Side-chain replacements in a minibinder for a DUF4143 protein

The target is a DUF4143 domain-containing protein from Pedobacter kyonggii.

Target sequence: MSNFEDLLGHPILGASWEGFVIENIIVQLSGKWQYSYYRTTAQTEIDLVLEGPDGQIWAVEVKRSLAPKVGKGFYSACDDIKATSKFVVYSGVERYPMSNHTEAIGLTDFLQLLEGAS

Starting binder, 83 residues: MKVSNLSKENKKAFMEMVELFAEVYDTGDPKAAKKLKSVVRKLFADLGMAKEGEQLAKELSKVKNKMDVIIVFRKAIKIILAN

Backbone model:
């Protein structure tokens, strides 16, 4: 049994990729950005919401797939919060457009994009 | 250097490295950590940065918590992107 796991005590073990991605993003945020989560009882949710300068509201969904997909729940949630940018951070390395002005983007590229916006 | 500009083989290795970092972050599994060090050494050697890869592997042997894993991961990507 690993002391490393015991010390961390993570409550959602099945979301290992999500936790890694979100932690990487959060530790990089400047004081000009706020982060939050968006969840409703109707299963409309966004994994991470980033609010930044000049009214920027970035909706971030986290997927482990190399061909990520998001459903109507994500797009509806993005409308609810009036997201100005929509991203799916996934396990690949390419950046490409998806439906509804959403971009699939690898973690490393997303971190660079966020750094440049900060 | 952009990750998208790596060779097909190095992109595959890079993606494997990131997934192993996430696994070590989540589980702390010694087998995953051993494999991560091997993948880091090979990828960085293939990129002409064998010395940097060896240093990262040494740092991985010293991680004590999730934040240490994040710190080493960010060092790794910074080195690749700077070259």
């Amino acid at each position: 049994m690993s002391n490393f796991e015991d010390l961390l005590g993570h409550p959602i073990l099945g979301a290992s990729w999500e936790g890694f991605v979100i932690e990487n993003i959060i530790v990089q945020l400047s004081g000009k950005w706020q982060y939050s989560y968006y969840r409703t009882t109707a299963q409309t949710e966004i994994d991470l919401v980033l609010e930044g300068p000049d009214g920027q509201i970035w909706a971030v969904e986290v997927k482990r797939s190399l061909a990520p997909k998001v459903g109507k729940g994500f797009y509806s949630a993005c409308d609810d919060i009036k997201a100005t940018s929509k991203f799916v951070v996934y396990s690949g390395v390419e950046r490409y457009p998806m439906s509804n002005h959403t971009e699939a983007i690898g973690l490393t590229d997303f971190l660079q994009l966020l750094e440049g916006a900060s | 250097m952009k990750v998208s500009n790596l060779s097909k083989e190095n992109k595959k290795a890079f993606m494997e490295m990131v997934e192993l970092f996430a696994e070590v972050y989540d589980t702390g599994d010694p087998k995953a950590a051993k494999k991560l060090k091997s993948v880091v050494r090979k990828l960085f050697a293939d990129l002409g940065m064998a010395k940097e890869g060896e240093q990262l592997a040494k740092e991985l042997s010293k991680v004590k918590n999730k934040m240490d894993v994040i710190i080493v991961f960010r060092k790794a990507i910074k080195i690749i992107l700077a070259n």

None of these binders has been made or tested; all structures and binding effects are computed predictions.

Once Met15→Tyr + Ala22→Gly + Lys66→Tyr is made, the binder is predicted to grip the target much more loosely than the starting design, which remains the incumbent (the best design so far). Tyr66 reaches target Ile12, but Tyr15 loses target Gly92, and Gly22, lacking alanine's methyl group, only grazes target Trp17 and Phe20. The binder shifts, and its Lys11 loses a salt bridge to target Glu94.

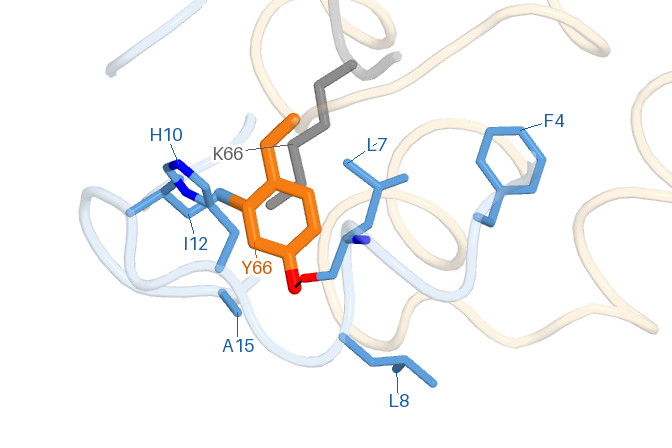
Lys66→Tyr near target Phe4 and Ile12, with the old side chain gray, the new one orange and target residues blue. Here and below, any dashes link polar atoms that lie close in one sampled model; some don't hold up in repeat predictions, and the text doesn't count them.

With Tyr25→Val + Asp26→Val + Val69→Ile applied, predicted binding is greatly reduced. In the incumbent, Tyr25 lies against target Gly19, Phe20 and Glu23, and Asp26 against target Ser16. The candidate has no reliable modelled position, so the cause is uncertain, though valine may be too short to replace the ring at 25.

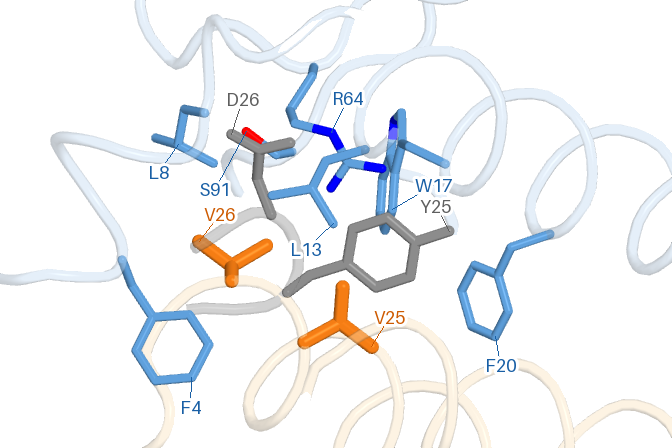
Tyr25→Val and Asp26→Val, with target Trp17, Phe20 and Arg64.

With Asp26→Glu + Asn65→Ser + Lys66→Arg in place, the binder roughly matches the incumbent in the prediction. The longer Glu26 keeps target Ser16, adds Ala15 and forms a salt bridge with Arg64. Binder Arg66 also reaches target Ala15, while binder Tyr25 loses target Glu23. The new contacts bring no clear net benefit, and the incumbent stays.

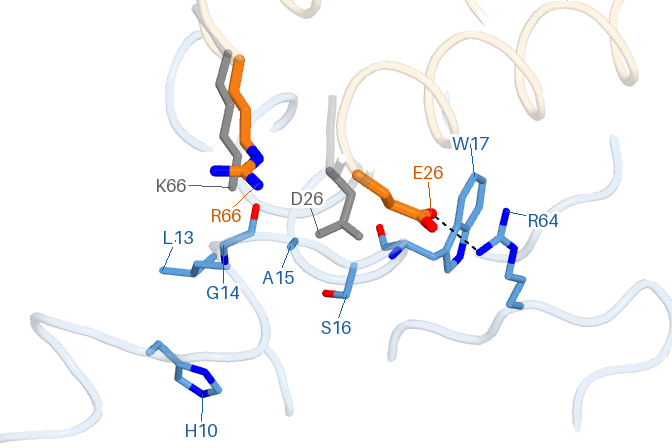
Asp26→Glu and Lys66→Arg, with target Ala15, Ser16 and Arg64.

As a variant of the incumbent, Tyr25→Trp is a stronger predicted binder. Trp25 still covers target Gly19 and Phe20, though not Glu23, and the binder's Asp26 gains a hydrogen bond to target Ser16. Glycine leaves the surface of the target's helix open, and the broad indole ring probably covers it better. This candidate becomes the incumbent.

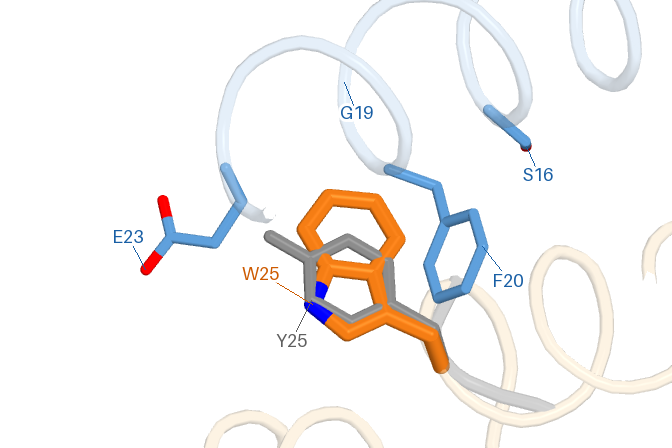
Tyr25→Trp, with target Gly19, Phe20 and Glu23, the old binder overlaid on the new pose.

After Phe73→Leu, the binder is expected to show a large loss in affinity. Phe73, on the binder's fourth helix, touches target Phe20, Asn24 and Leu107; leucine no longer reaches Leu107. Although leucine is also hydrophobic, the site seems to need the length and flat face of a phenyl ring.

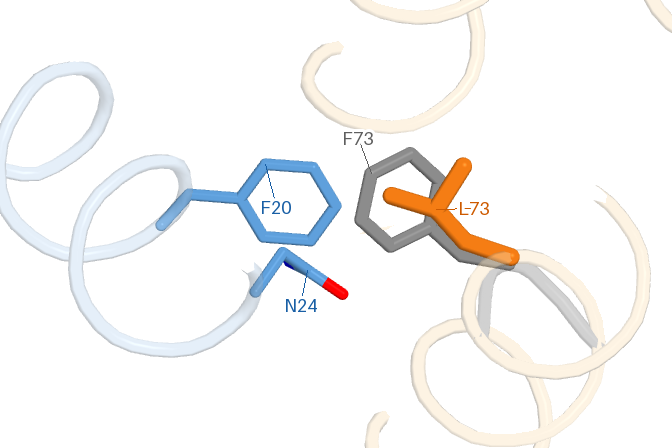
Phe73→Leu, with target Phe20 and Asn24, the old binder overlaid on the new pose.

Computed affinity after Val18→Ile stands about level with that of the incumbent. Both side chains rest against target Trp17 from the binder's first helix, and the extra carbon finds no new partner. Val18 is retained.

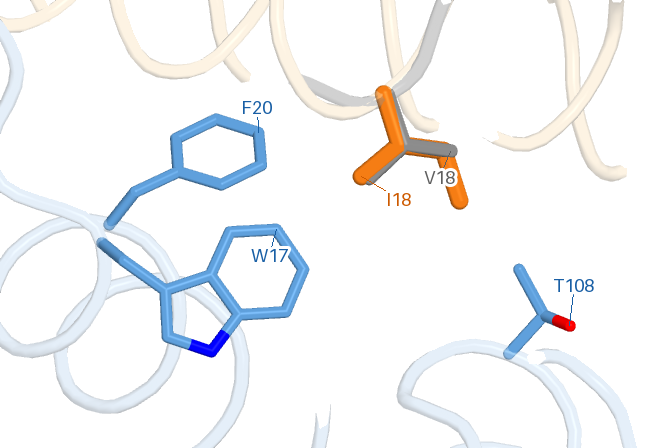
Val18→Ile, with target Trp17 and Phe20, the old binder overlaid on the new pose.

Once Asp26→Lys is made, the modelled binder grips the target far more loosely. The hydrogen bond to target Ser16 disappears, and the binder sits differently, with Lys26 bonding to the backbone of target Ser91. The original site lies near target Arg64, so repulsion between positive charges is a plausible cause.

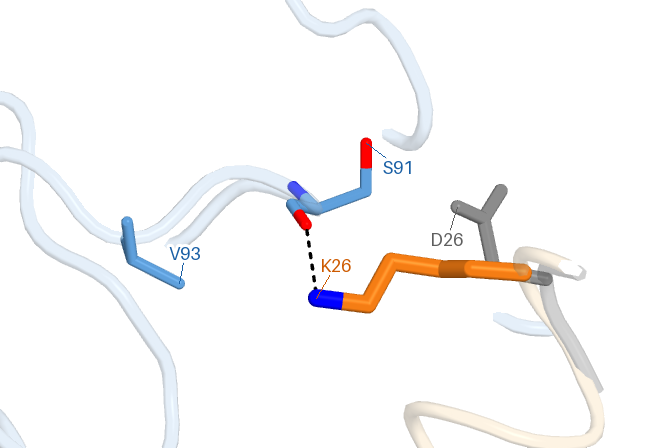
Asp26→Lys, with target Ser91 and Val93, the old binder overlaid on the new pose.

With Lys11→Arg + Phe14→Lys + Asp26→Glu applied, binding is predicted to be sharply reduced. Arg11 loses the salt bridge to target Glu94 and only brushes Val93. Lys14 hydrogen-bonds to target Thr108 but gives up Val93, while Glu26 preserves the bond to target Ser16. Binder Met15 and Phe21 also lose contacts, with target Gly92 and Phe20 respectively. The losses cluster around the target's Val93 loop, but cannot be assigned to one replacement.

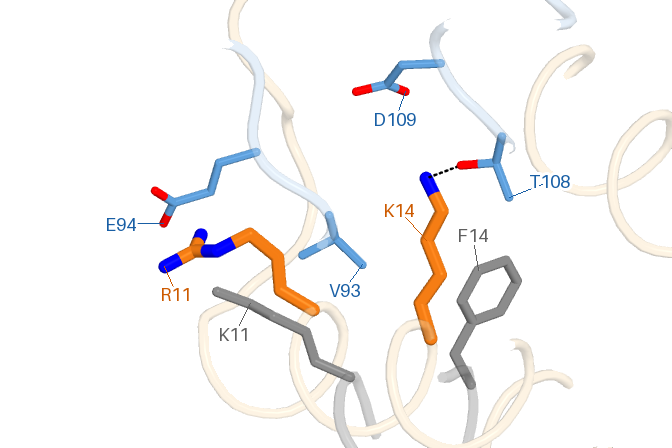
Phe14→Lys and Lys11→Arg, with target Val93, Glu94 and Thr108.

With Asp26→Asn + Met67→Phe + Ile70→Leu in place, the binder is predicted to underperform the incumbent badly. Met67 normally meets target Val27, and Ile70 fits against target Phe20, Glu23 and Asn24. The replacements reshape that surface and remove the charge at 26, but without a dependable model of the complex, the contacts offer no explanation.

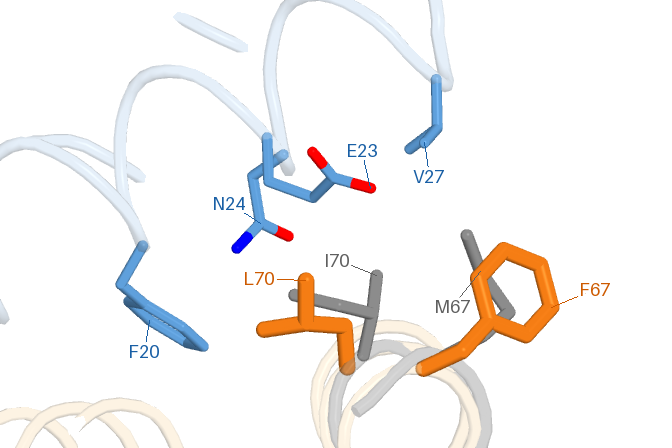
Ile70→Leu and Met67→Phe, overlaid on the earlier design's pose beside target Phe20, Glu23, Asn24 and Val27.

As a variant of the incumbent, Ser4→Asn + Lys11→Arg + Met15→Asp is a much weaker binder in the model. Asn4 loses a faint contact with the target, and Arg11 keeps target Val93 but again lacks the bridge to Glu94. Asp15 abandons target Gly92 and Val93, as might be expected when a short, charged side chain replaces a long, nonpolar one.

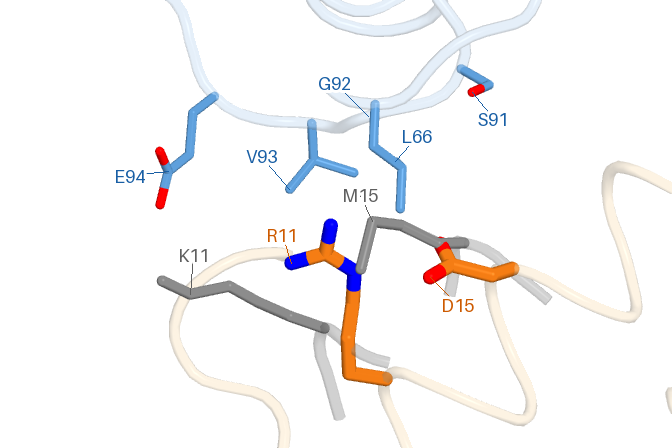
Lys11→Arg and Met15→Asp, with target Gly92, Val93 and Glu94.

After Met15→Trp, the binder shows a large predicted loss in affinity. Trp15 keeps target Gly92 and Val93 and adds a hydrogen bond to the backbone of Ser91, yet binder Leu81 loses target Thr108. The local contacts do not explain the result; perhaps the rigid ring disturbs a fit to which flexible methionine can adapt.

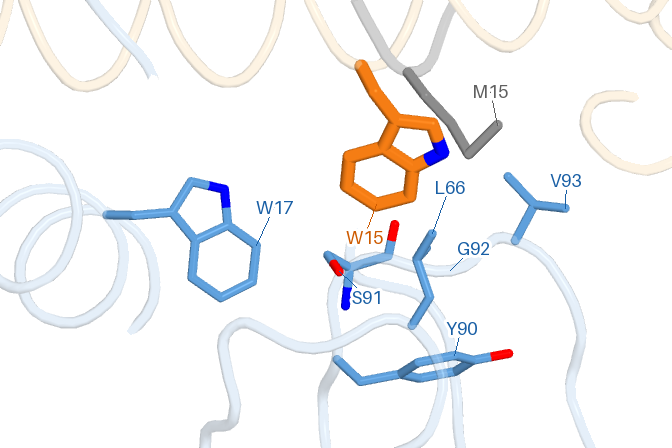
Met15→Trp, with target Ser91, Gly92 and Val93.

Predicted affinity after Met15→Asn + Trp25→Asn + Phe73→Val stands far below that of the incumbent. The original side chains cover target Gly92 and Val93, Gly19 and Phe20, and Phe20, Asn24 and Leu107, respectively. No trustworthy arrangement emerges for the candidate, possibly because so much nonpolar surface is removed at once.

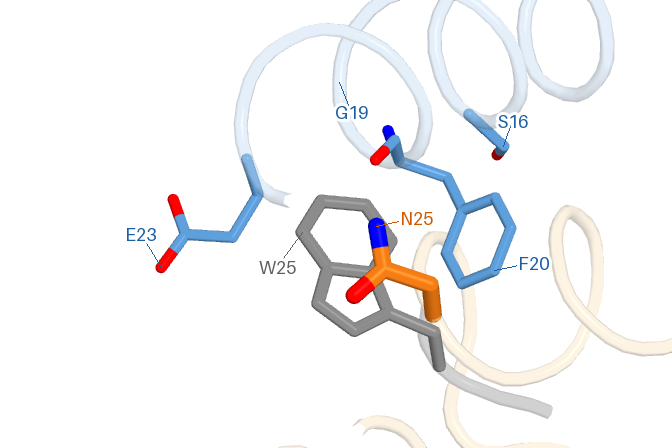
Trp25→Asn, overlaid on the earlier design's pose beside target Gly19, Phe20 and Glu23.

Once Ile77→Leu is made, the binder is expected to grip the target about as tightly as the incumbent does. Either isomer lies against target Thr108, so the branching appears to matter little, although binder Phe14 loses its own contact with that threonine. Ile77 stays.

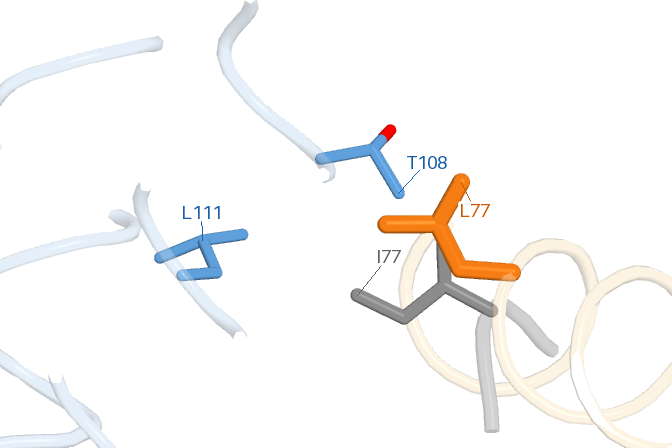
Ile77→Leu, with target Thr108 and Leu111.

With Lys11→Asn + Met67→Asn + Ile77→Ser applied, modelled binding is reduced. Asn11 keeps target Val93 but cannot form a salt bridge with Glu94, and Asn67 leaves target Val27. Ser77 gains a hydrogen bond to target Thr108, and binder Val3 and Ser4 find new contacts, but these apparently fail to compensate.

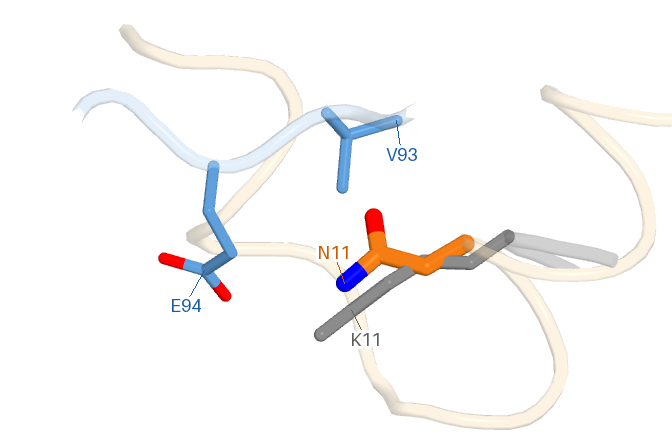
Lys11→Asn, with target Val93 and Glu94.

With Met15→Leu + Glu19→Arg + Phe73→His in place, the binder underperforms the incumbent by a wide predicted margin. Reversing the charge at 19 removes a salt bridge to target Arg64, and His73 hydrogen-bonds to target Asn24 but loses Leu107. The binder settles in another orientation, with Leu15 against target Leu111 and Gln112, and Arg19 against Thr108. Any of the replacements could be responsible.

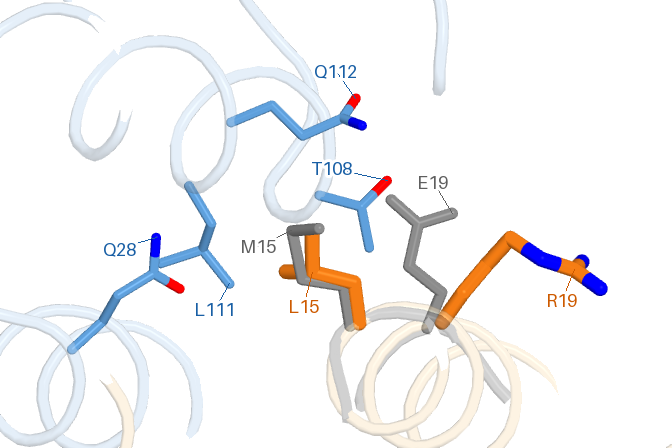
Met15→Leu and Glu19→Arg, with target Thr108, Leu111 and Gln112, the old binder overlaid on the new pose.

As a variant of the incumbent, Val3→Pro + Phe14→His + Asp26→Tyr is predicted to be a stronger binder. Pro3 keeps valine's contacts with target Val93 and Thr108, and His14 exchanges Val93 for a hydrogen bond to Thr108. Tyr26 gives up the hydrogen bond to target Ser16 but spreads across Ile12, Ala15 and Ser16. Its ring may help by covering more nonpolar surface, although no candidate tests it alone. All three replacements pass into the new incumbent.

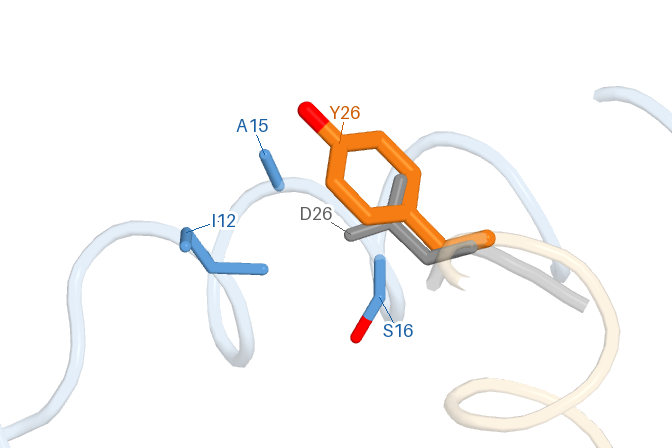
Asp26→Tyr, with target Ile12, Ala15 and Ser16.

After Pro3→Arg + Ile70→Tyr + Arg74→Val, a large loss in affinity is predicted. Val74 cannot keep arginine's hydrogen bond to target Gln28, and the binder docks differently. Arg3 leaves target Val93 and Thr108 for the backbone of Trp33, while Tyr70 moves from target Glu23 and Asn24 to Leu7 and Leu13, keeping Phe20.

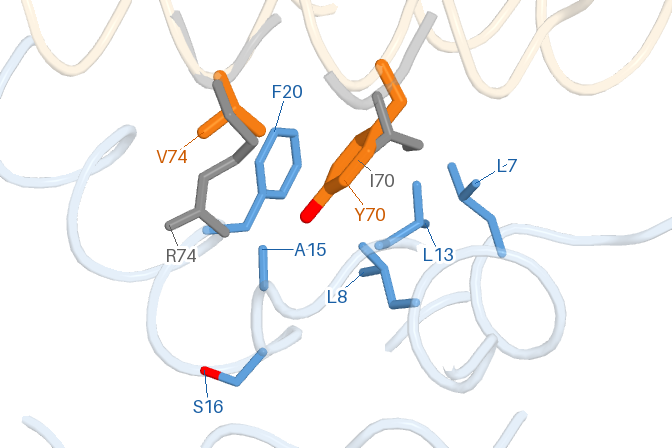
Ile70→Tyr and Arg74→Val, with target Leu7, Leu13 and Phe20, the old binder overlaid on the new pose.

Computed affinity after Arg74→Val alone stands far below that of the incumbent. Arg74 hydrogen-bonds to target Gln28 and lies against Leu111, whereas valine loses both and meets target Phe20. The binder shifts, and its Ile70 loses that phenylalanine. Arginine's reach and polar tip probably help hold the fourth helix in position, and their removal could by itself account for the preceding outcome.

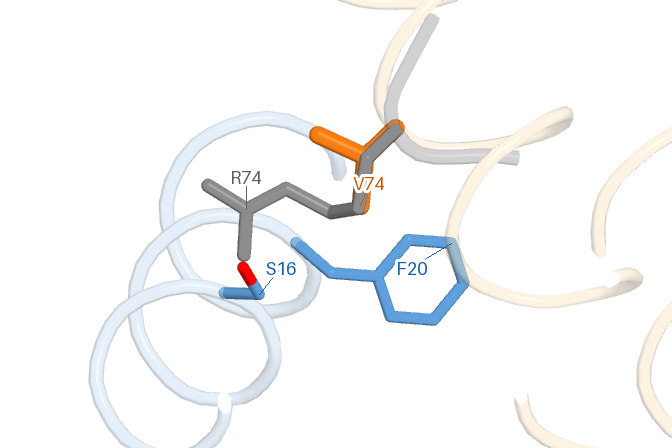
Arg74→Val, with target Ser16 and Phe20, the old binder overlaid on the new pose.

The best design overall carries Val3→Pro + Phe14→His + Tyr25→Trp + Asp26→Tyr. It is predicted to bind more strongly than the starting design, and its interface is modelled with confidence.

Final sequence: MKPSNLSKENKKAHMEMVELFAEVWYTGDPKAAKKLKSVVRKLFADLGMAKEGEQLAKELSKVKNKMDVIIVFRKAIKIILAN

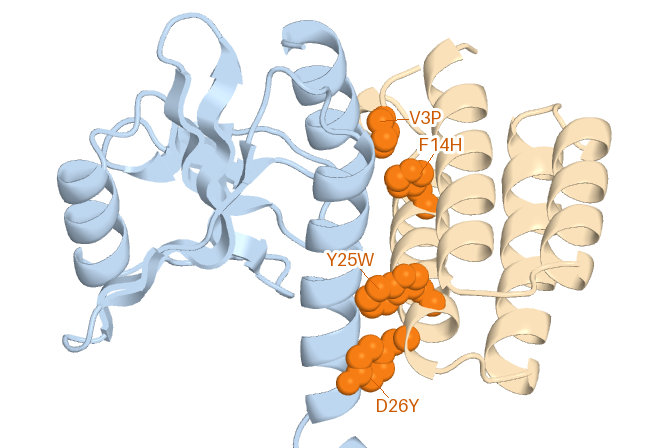
The final complex, with the target pale blue, the binder pale orange and side chains that differ from the start shown as orange spheres.

The predictions favor a binder whose first and fourth helices surround target Phe20 with nonpolar side chains: Phe21, Ala22 and Trp25 on one, Ile70 and Phe73 on the other. Single replacements support a broad aromatic ring at 25, over target Gly19, and phenylalanine at 73, reaching target Leu107. They also support flexible methionine at 15, against target Gly92 and Val93, and arginine at 74, bonded to target Gln28. Medium aliphatic side chains suffice at 18, beside target Trp17, and at 77, beside target Thr108.

Tyr26, His14 and Pro3 are favored as a set. Evidence from combined replacements also suggests keeping Lys11 paired with target Glu94, Glu19 with target Arg64, and Met67 against target Val27. The predictions argue against lysine at 26, tryptophan at 15, and shorter side chains such as leucine at 73 or valine at 74. An added hydrogen bond or salt bridge does not by itself signal better predicted binding, particularly when contacts elsewhere are lost.